Interviewer: What is the target, and where does the binder sit?

Designer: It is an Actinoplanes transcriptional regulator, the AbiEi antitoxin of a type IV toxin-antitoxin system, or possibly one domain of it. A 77-residue minibinder lies against helices and loops near its C-terminal end. Every structure and binding outcome here is predicted, with nothing measured.

Interviewer: The target sequence is: MAQLDETTRRQHGVVTRQQALQGGISADVLHRRVRTGRWQRLMPGIYATFSGRPPPAAARWAAILYSGPGAMLCHRSAAEEAGLAEPGPGAVHVLIPERRRVRPASGVVVHRSRHAKARRHPHRRPPQTRLEETVLDLASASADAEEALHWITTACARRLTTPDRIAHALQRRTRLARRREVTAVLANAAGHTSALPRWPTVSADLR

The starting binder is: MKKAALIVGIRKKKGNKLSIRVDGERVTVERKDFEEYLKEKLKELGVELDDVEVKVEKIKGIIYLFLFTDKEVKRRR

Each step mutates the baseline, the best design so far, and any residue we number above 77 belongs to the target. What does I7L do?

Designer: It comes out level in the prediction, so the baseline stays. In the binder's first strand, Ile7 rests on the target's Thr153, while leucine reaches Leu149 and Val185. One hydrophobic contact seems to substitute for another.

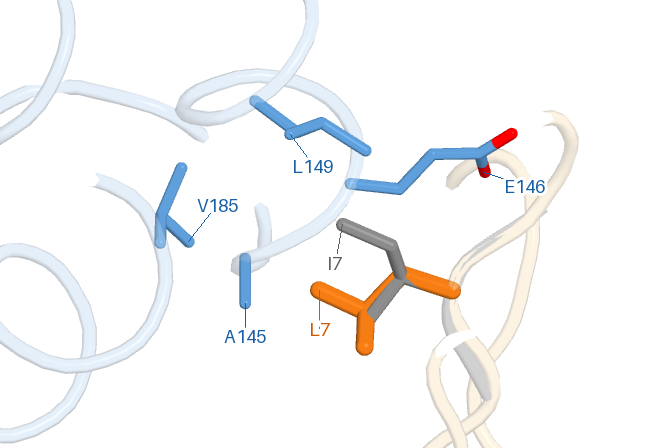
I7L near target Leu149 and Val185, with the old side chain gray, the new one orange and target residues blue. Each close-up shows one of several predicted models, with close polar atoms joined by dashes; some don't hold up in repeat predictions, and the text doesn't count them.

Interviewer: And K3F, in the binder's opening loop?

Designer: Level again, and not kept. Lys3 only grazes Arg159, Thr162 and Ala189. Phenylalanine settles against Cys156 and Pro163, but that packing brings no predicted gain.

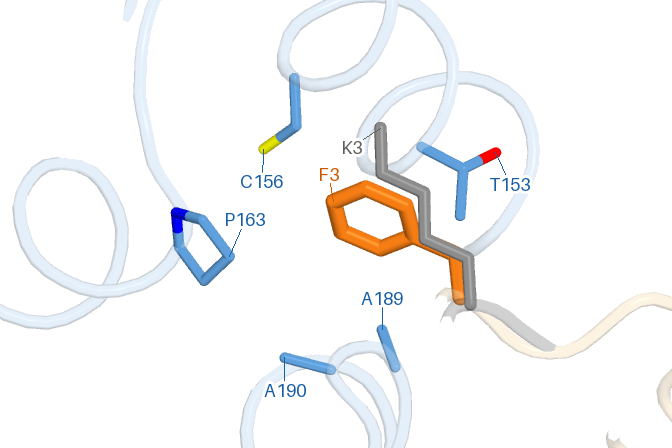
K3F with target Cys156 and Pro163.

Interviewer: What about K2M, next door?

Designer: The prediction hardly moves, so lysine stays. Lys2 brushes Ala190 through His192, whereas methionine lies against His192 and forms a backbone hydrogen bond with it. Elsewhere, binder Arg31 loses its bond to Leu206.

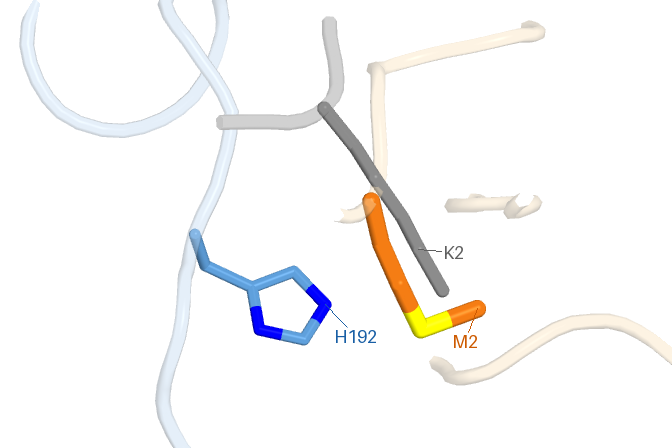
K2M beside target His192.

Interviewer: How does M1P fare?

Designer: It comes out ahead in the prediction and becomes the baseline. Met1 leans on Gly191 and His192. Proline has no steady contact in this model, but the backbone of binder Ala4 gains a hydrogen bond to Arg159. Proline's rigidity may help position the loop.

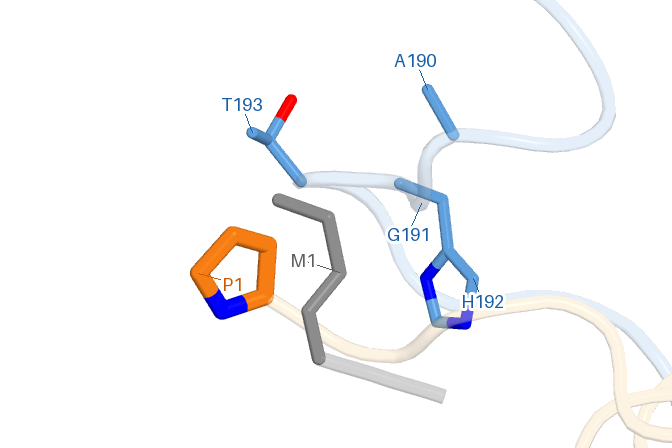
M1P near target Gly191 and His192.

Interviewer: What happens with L38F, in the binder's helix?

Designer: That falls behind in the prediction and is dropped. Both side chains touch the target's Trp199, but with phenylalanine, binder Val54 loses its contact with that ring, and Asp51 and Val52 lose backbone bonds to Arg198 and Trp199. The extra bulk probably displaces this target segment.

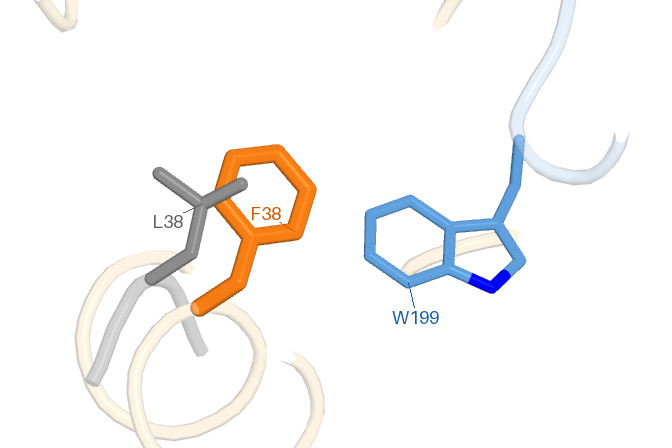
L38F against target Trp199.

Interviewer: And K2M with Pro1 in place?

Designer: This time it comes out behind, so Lys2 remains. Its backbone now bonds to Gly191, and methionine trades that for packing on His192. The Ala4 bond to Arg159 also goes, as does a salt bridge from binder Asp23 to Arg158. A mutation's effect can depend on its neighbors.

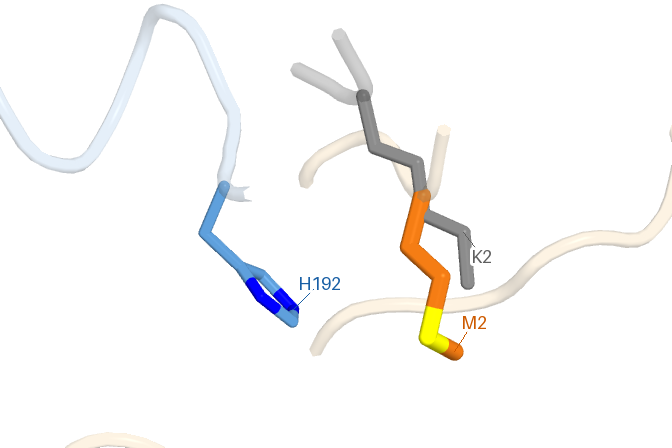
K2M next to target His192.

Interviewer: What about K2N?

Designer: The prediction puts it behind too, and it is discarded. Asparagine preserves the backbone bond to Gly191, so the contacts don't explain this result.

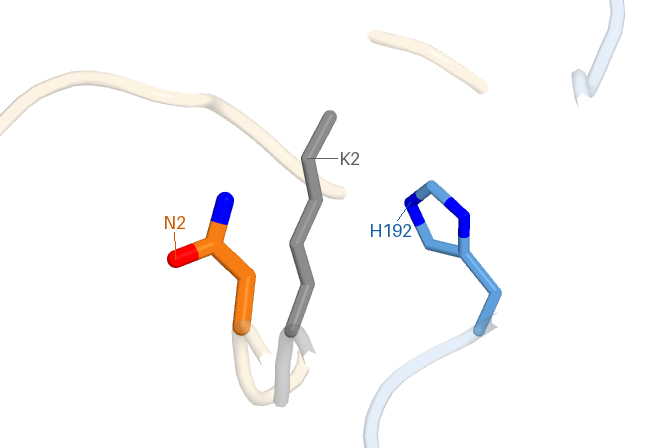
K2N near target His192.

Interviewer: What does R31V do in the helix?

Designer: It comes out behind and is not kept. Arg31 donates a hydrogen bond to the backbone of Leu206, which valine's side chain cannot do. However, earlier steps lose that bond without falling behind, and the mutant has no reliable placement on the target, so the cause is uncertain.

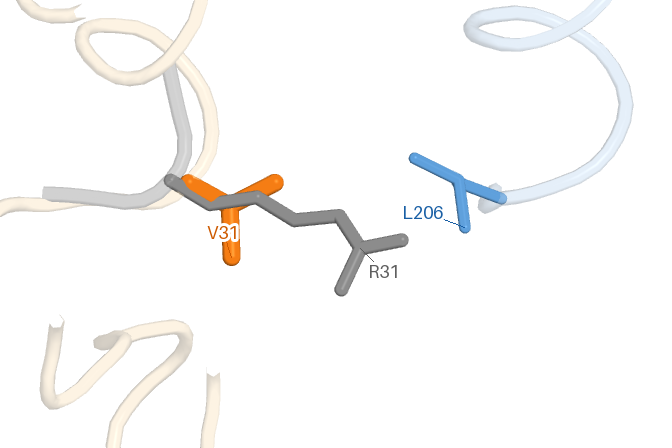
R31V with target Leu206.

Interviewer: And I59R, in the fourth strand?

Designer: It lands far behind in the prediction, so Ile59 stays. Isoleucine nestles against Glu181, Ala184 and Val185. With arginine, no trustworthy binding arrangement emerges. A long, charged side chain probably fits poorly on this largely nonpolar patch.

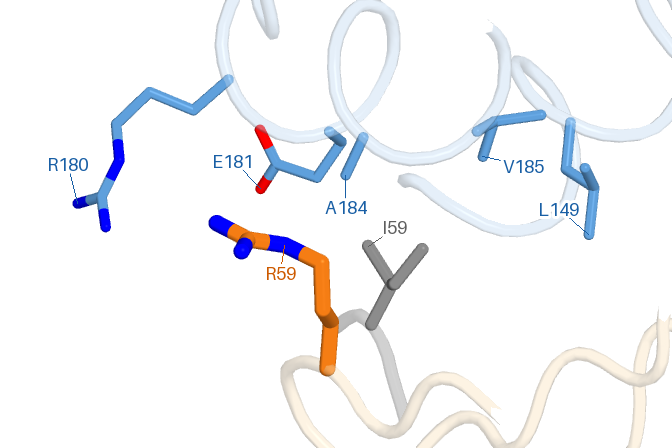
I59R among target Glu181, Ala184 and Val185.

Interviewer: How about I59L?

Designer: Also behind, though by less, and also dropped. Leucine keeps Ala184 and reaches Leu149, but leaves Glu181 and Val185. Being hydrophobic is apparently not enough, and isoleucine's branching near the backbone may fit better.

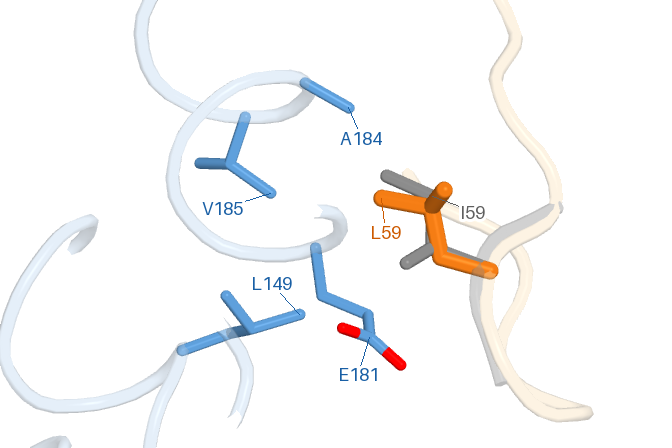
I59L with target Leu149, Glu181, Ala184 and Val185.

Interviewer: What comes of R26N, in the third strand?

Designer: The baseline holds, because the mutant comes out behind. Arg26 forms a salt bridge with the target's Glu146, while the shorter, neutral asparagine makes no lasting contact. Binder Ile59 also slips off Ala184. Losing the charge plausibly matters.

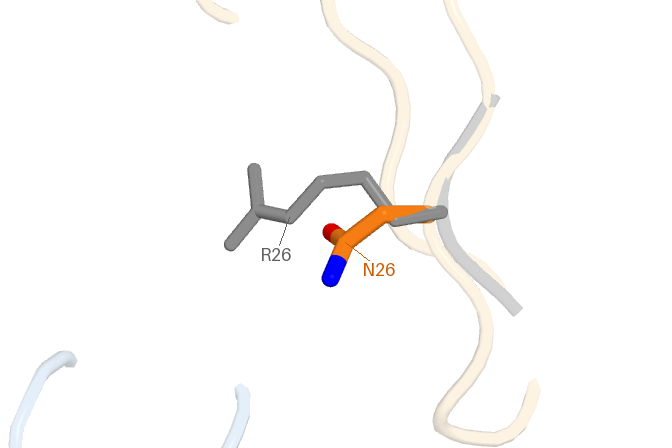
R26N, with no target residue near enough to draw.

Interviewer: And K3E?

Designer: The prediction puts it ahead, and it joins Pro1 in the baseline. Lys3 rests on Thr162. Glutamate keeps that contact, adds Pro163 and forms a salt bridge with Arg159. Turning a like charge into an opposite one near that arginine is the likely benefit.

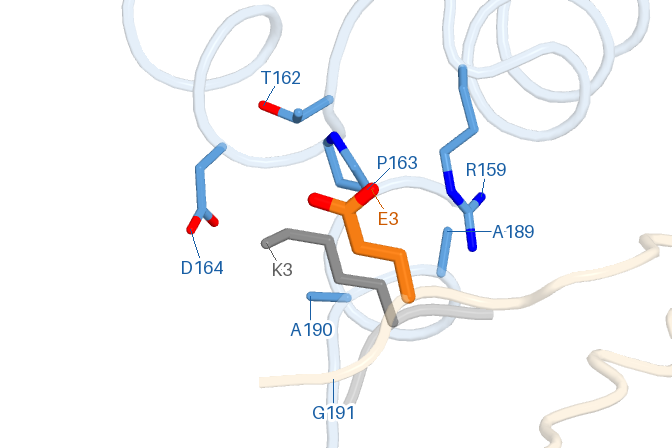
K3E with target Arg159, Thr162 and Pro163.

Interviewer: What does R75A do in the binder's tail?

Designer: It comes out level and is not adopted. Arg75 bonds to the backbone of Ala157 and lies against the similarly charged Arg159. Alanine gives up both contacts, so relief from repulsion may offset the lost bond.

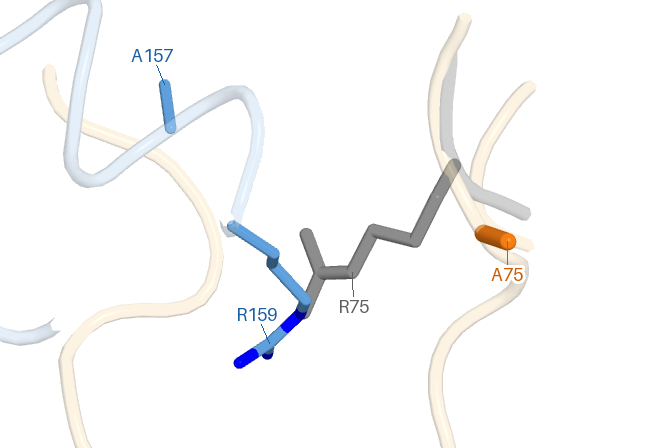
R75A near target Ala157 and Arg159.

Interviewer: And its neighbor, R76L?

Designer: The prediction is about even, leaving the baseline unchanged. Arg76 has no persistent contact, and leucine only skims Arg158 and Arg159. This position seems peripheral.

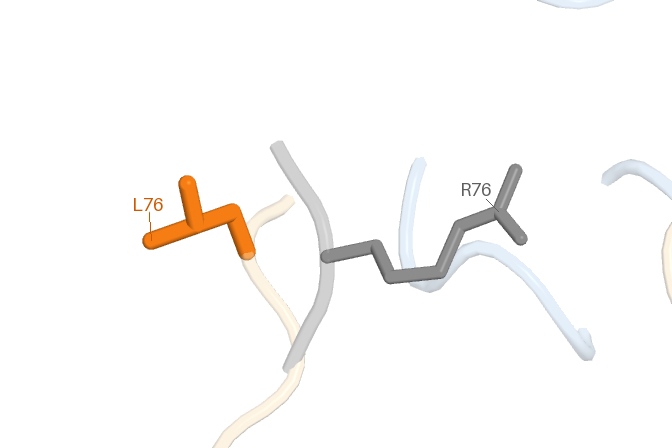
R76L, with no target residue within drawing range.

Interviewer: How does E53K fare, in the fourth strand?

Designer: It comes out ahead and is carried forward with Pro1 and Glu3. Glu53 lies along Leu196 and Arg198. Lysine keeps both contacts, adds Thr193, and hydrogen-bonds to the backbone of Thr193 and Ser194. Binder Val52 also regains its backbone bond to Trp199. Lysine's amino group can donate to backbone carbonyls, which may outweigh placing a positive charge near Arg198.

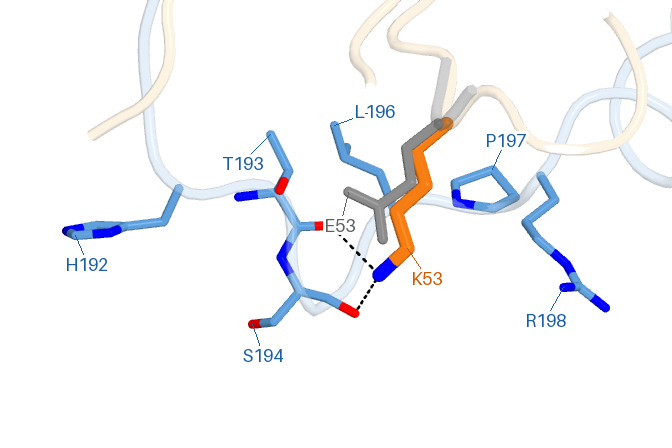
E53K with target Thr193, Ser194, Leu196 and Arg198.

Interviewer: What about F66Y, in the fifth strand?

Designer: It ends up behind in the prediction, so Phe66 remains. Phenylalanine covers Val185, Asn188 and Ala189. Tyrosine loses Val185, and binder Ile59 comes away from Ala184 and Val185. The added hydroxyl may disturb a snug, mostly nonpolar fit.

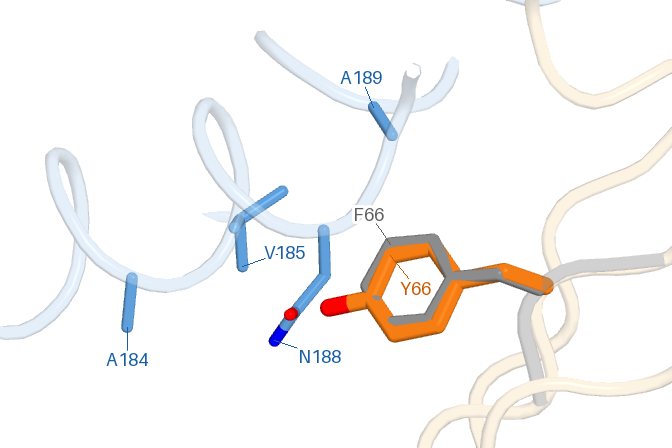
F66Y with target Ala184, Val185, Asn188 and Ala189.

Interviewer: And Y64F, on the same strand?

Designer: That comes out level, so tyrosine stays. Tyr64 touches Leu149, and phenylalanine adds Thr153 and Val185, while binder Arg21 loses its hydrogen bond to His150. The hydroxyl appears dispensable.

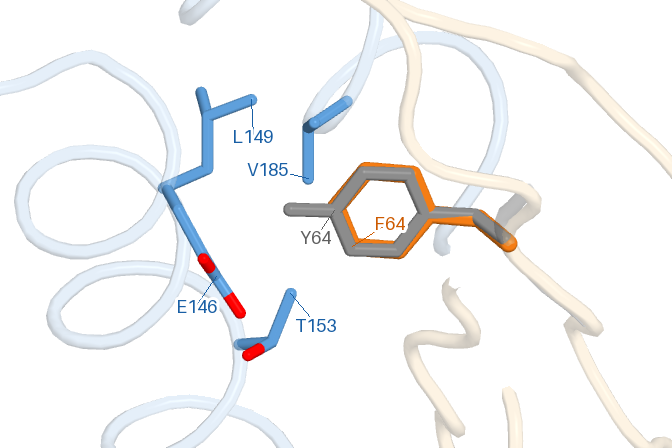
Y64F near target Leu149, Thr153 and Val185.

Interviewer: What does R26K do?

Designer: It ties with the baseline in the prediction and is not retained. Lysine makes only glancing contact with Glu146, where Arg26 has a salt bridge, but binder Arg21 leaves His150 and pairs with Glu146 instead. Together with R26N, this suggests that positive charge here matters more than which residue supplies it.

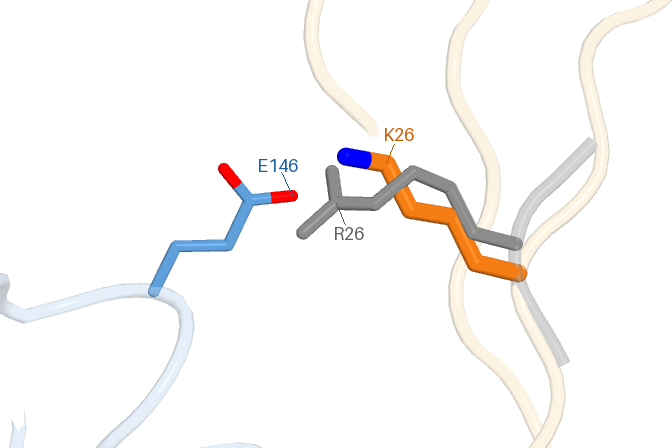
R26K near target Glu146.

Interviewer: Which design is best overall?

Designer: M1P+K3E+E53K, which comes out far ahead of the start, with a confidently predicted interface. Its sequence is: PKEAALIVGIRKKKGNKLSIRVDGERVTVERKDFEEYLKEKLKELGVELDDVKVKVEKIKGIIYLFLFTDKEVKRRR

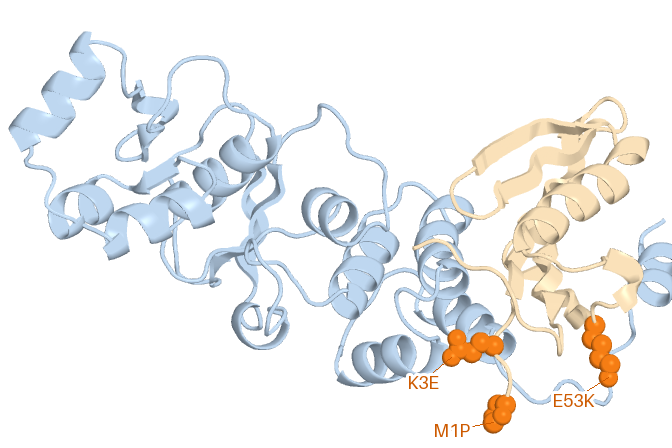
The final complex, with the target pale blue, the binder pale orange and the M1P+K3E+E53K side chains as orange spheres.

Interviewer: So what does this target want from a binder?

Designer: The predictions favor two closely fitted hydrophobic patches. Binder Phe34, Leu38, Leu49, Val54 and Leu65 gather around the target's Trp199, with Val52 and Val54 bonding to the target backbone. Binder Ile59 and Phe66 cover the helix bearing Val185, beside an aromatic residue at position 64.

Around those patches, they favor glutamate at binder position 3 facing Arg159, a positive side chain at 26 near Glu146, and lysine at 53 reaching the backbone of Thr193 and Ser194. They also prefer Pro1 followed by Lys2, and arginine over valine at 31, though the reasons are less clear.

Positions 7, 75 and 76 tolerate the mutations tried. What the predictions disfavor is extra bulk at 38, a hydroxyl at 66, a short neutral residue at 26, and a change of shape or, above all, a positive charge at 59.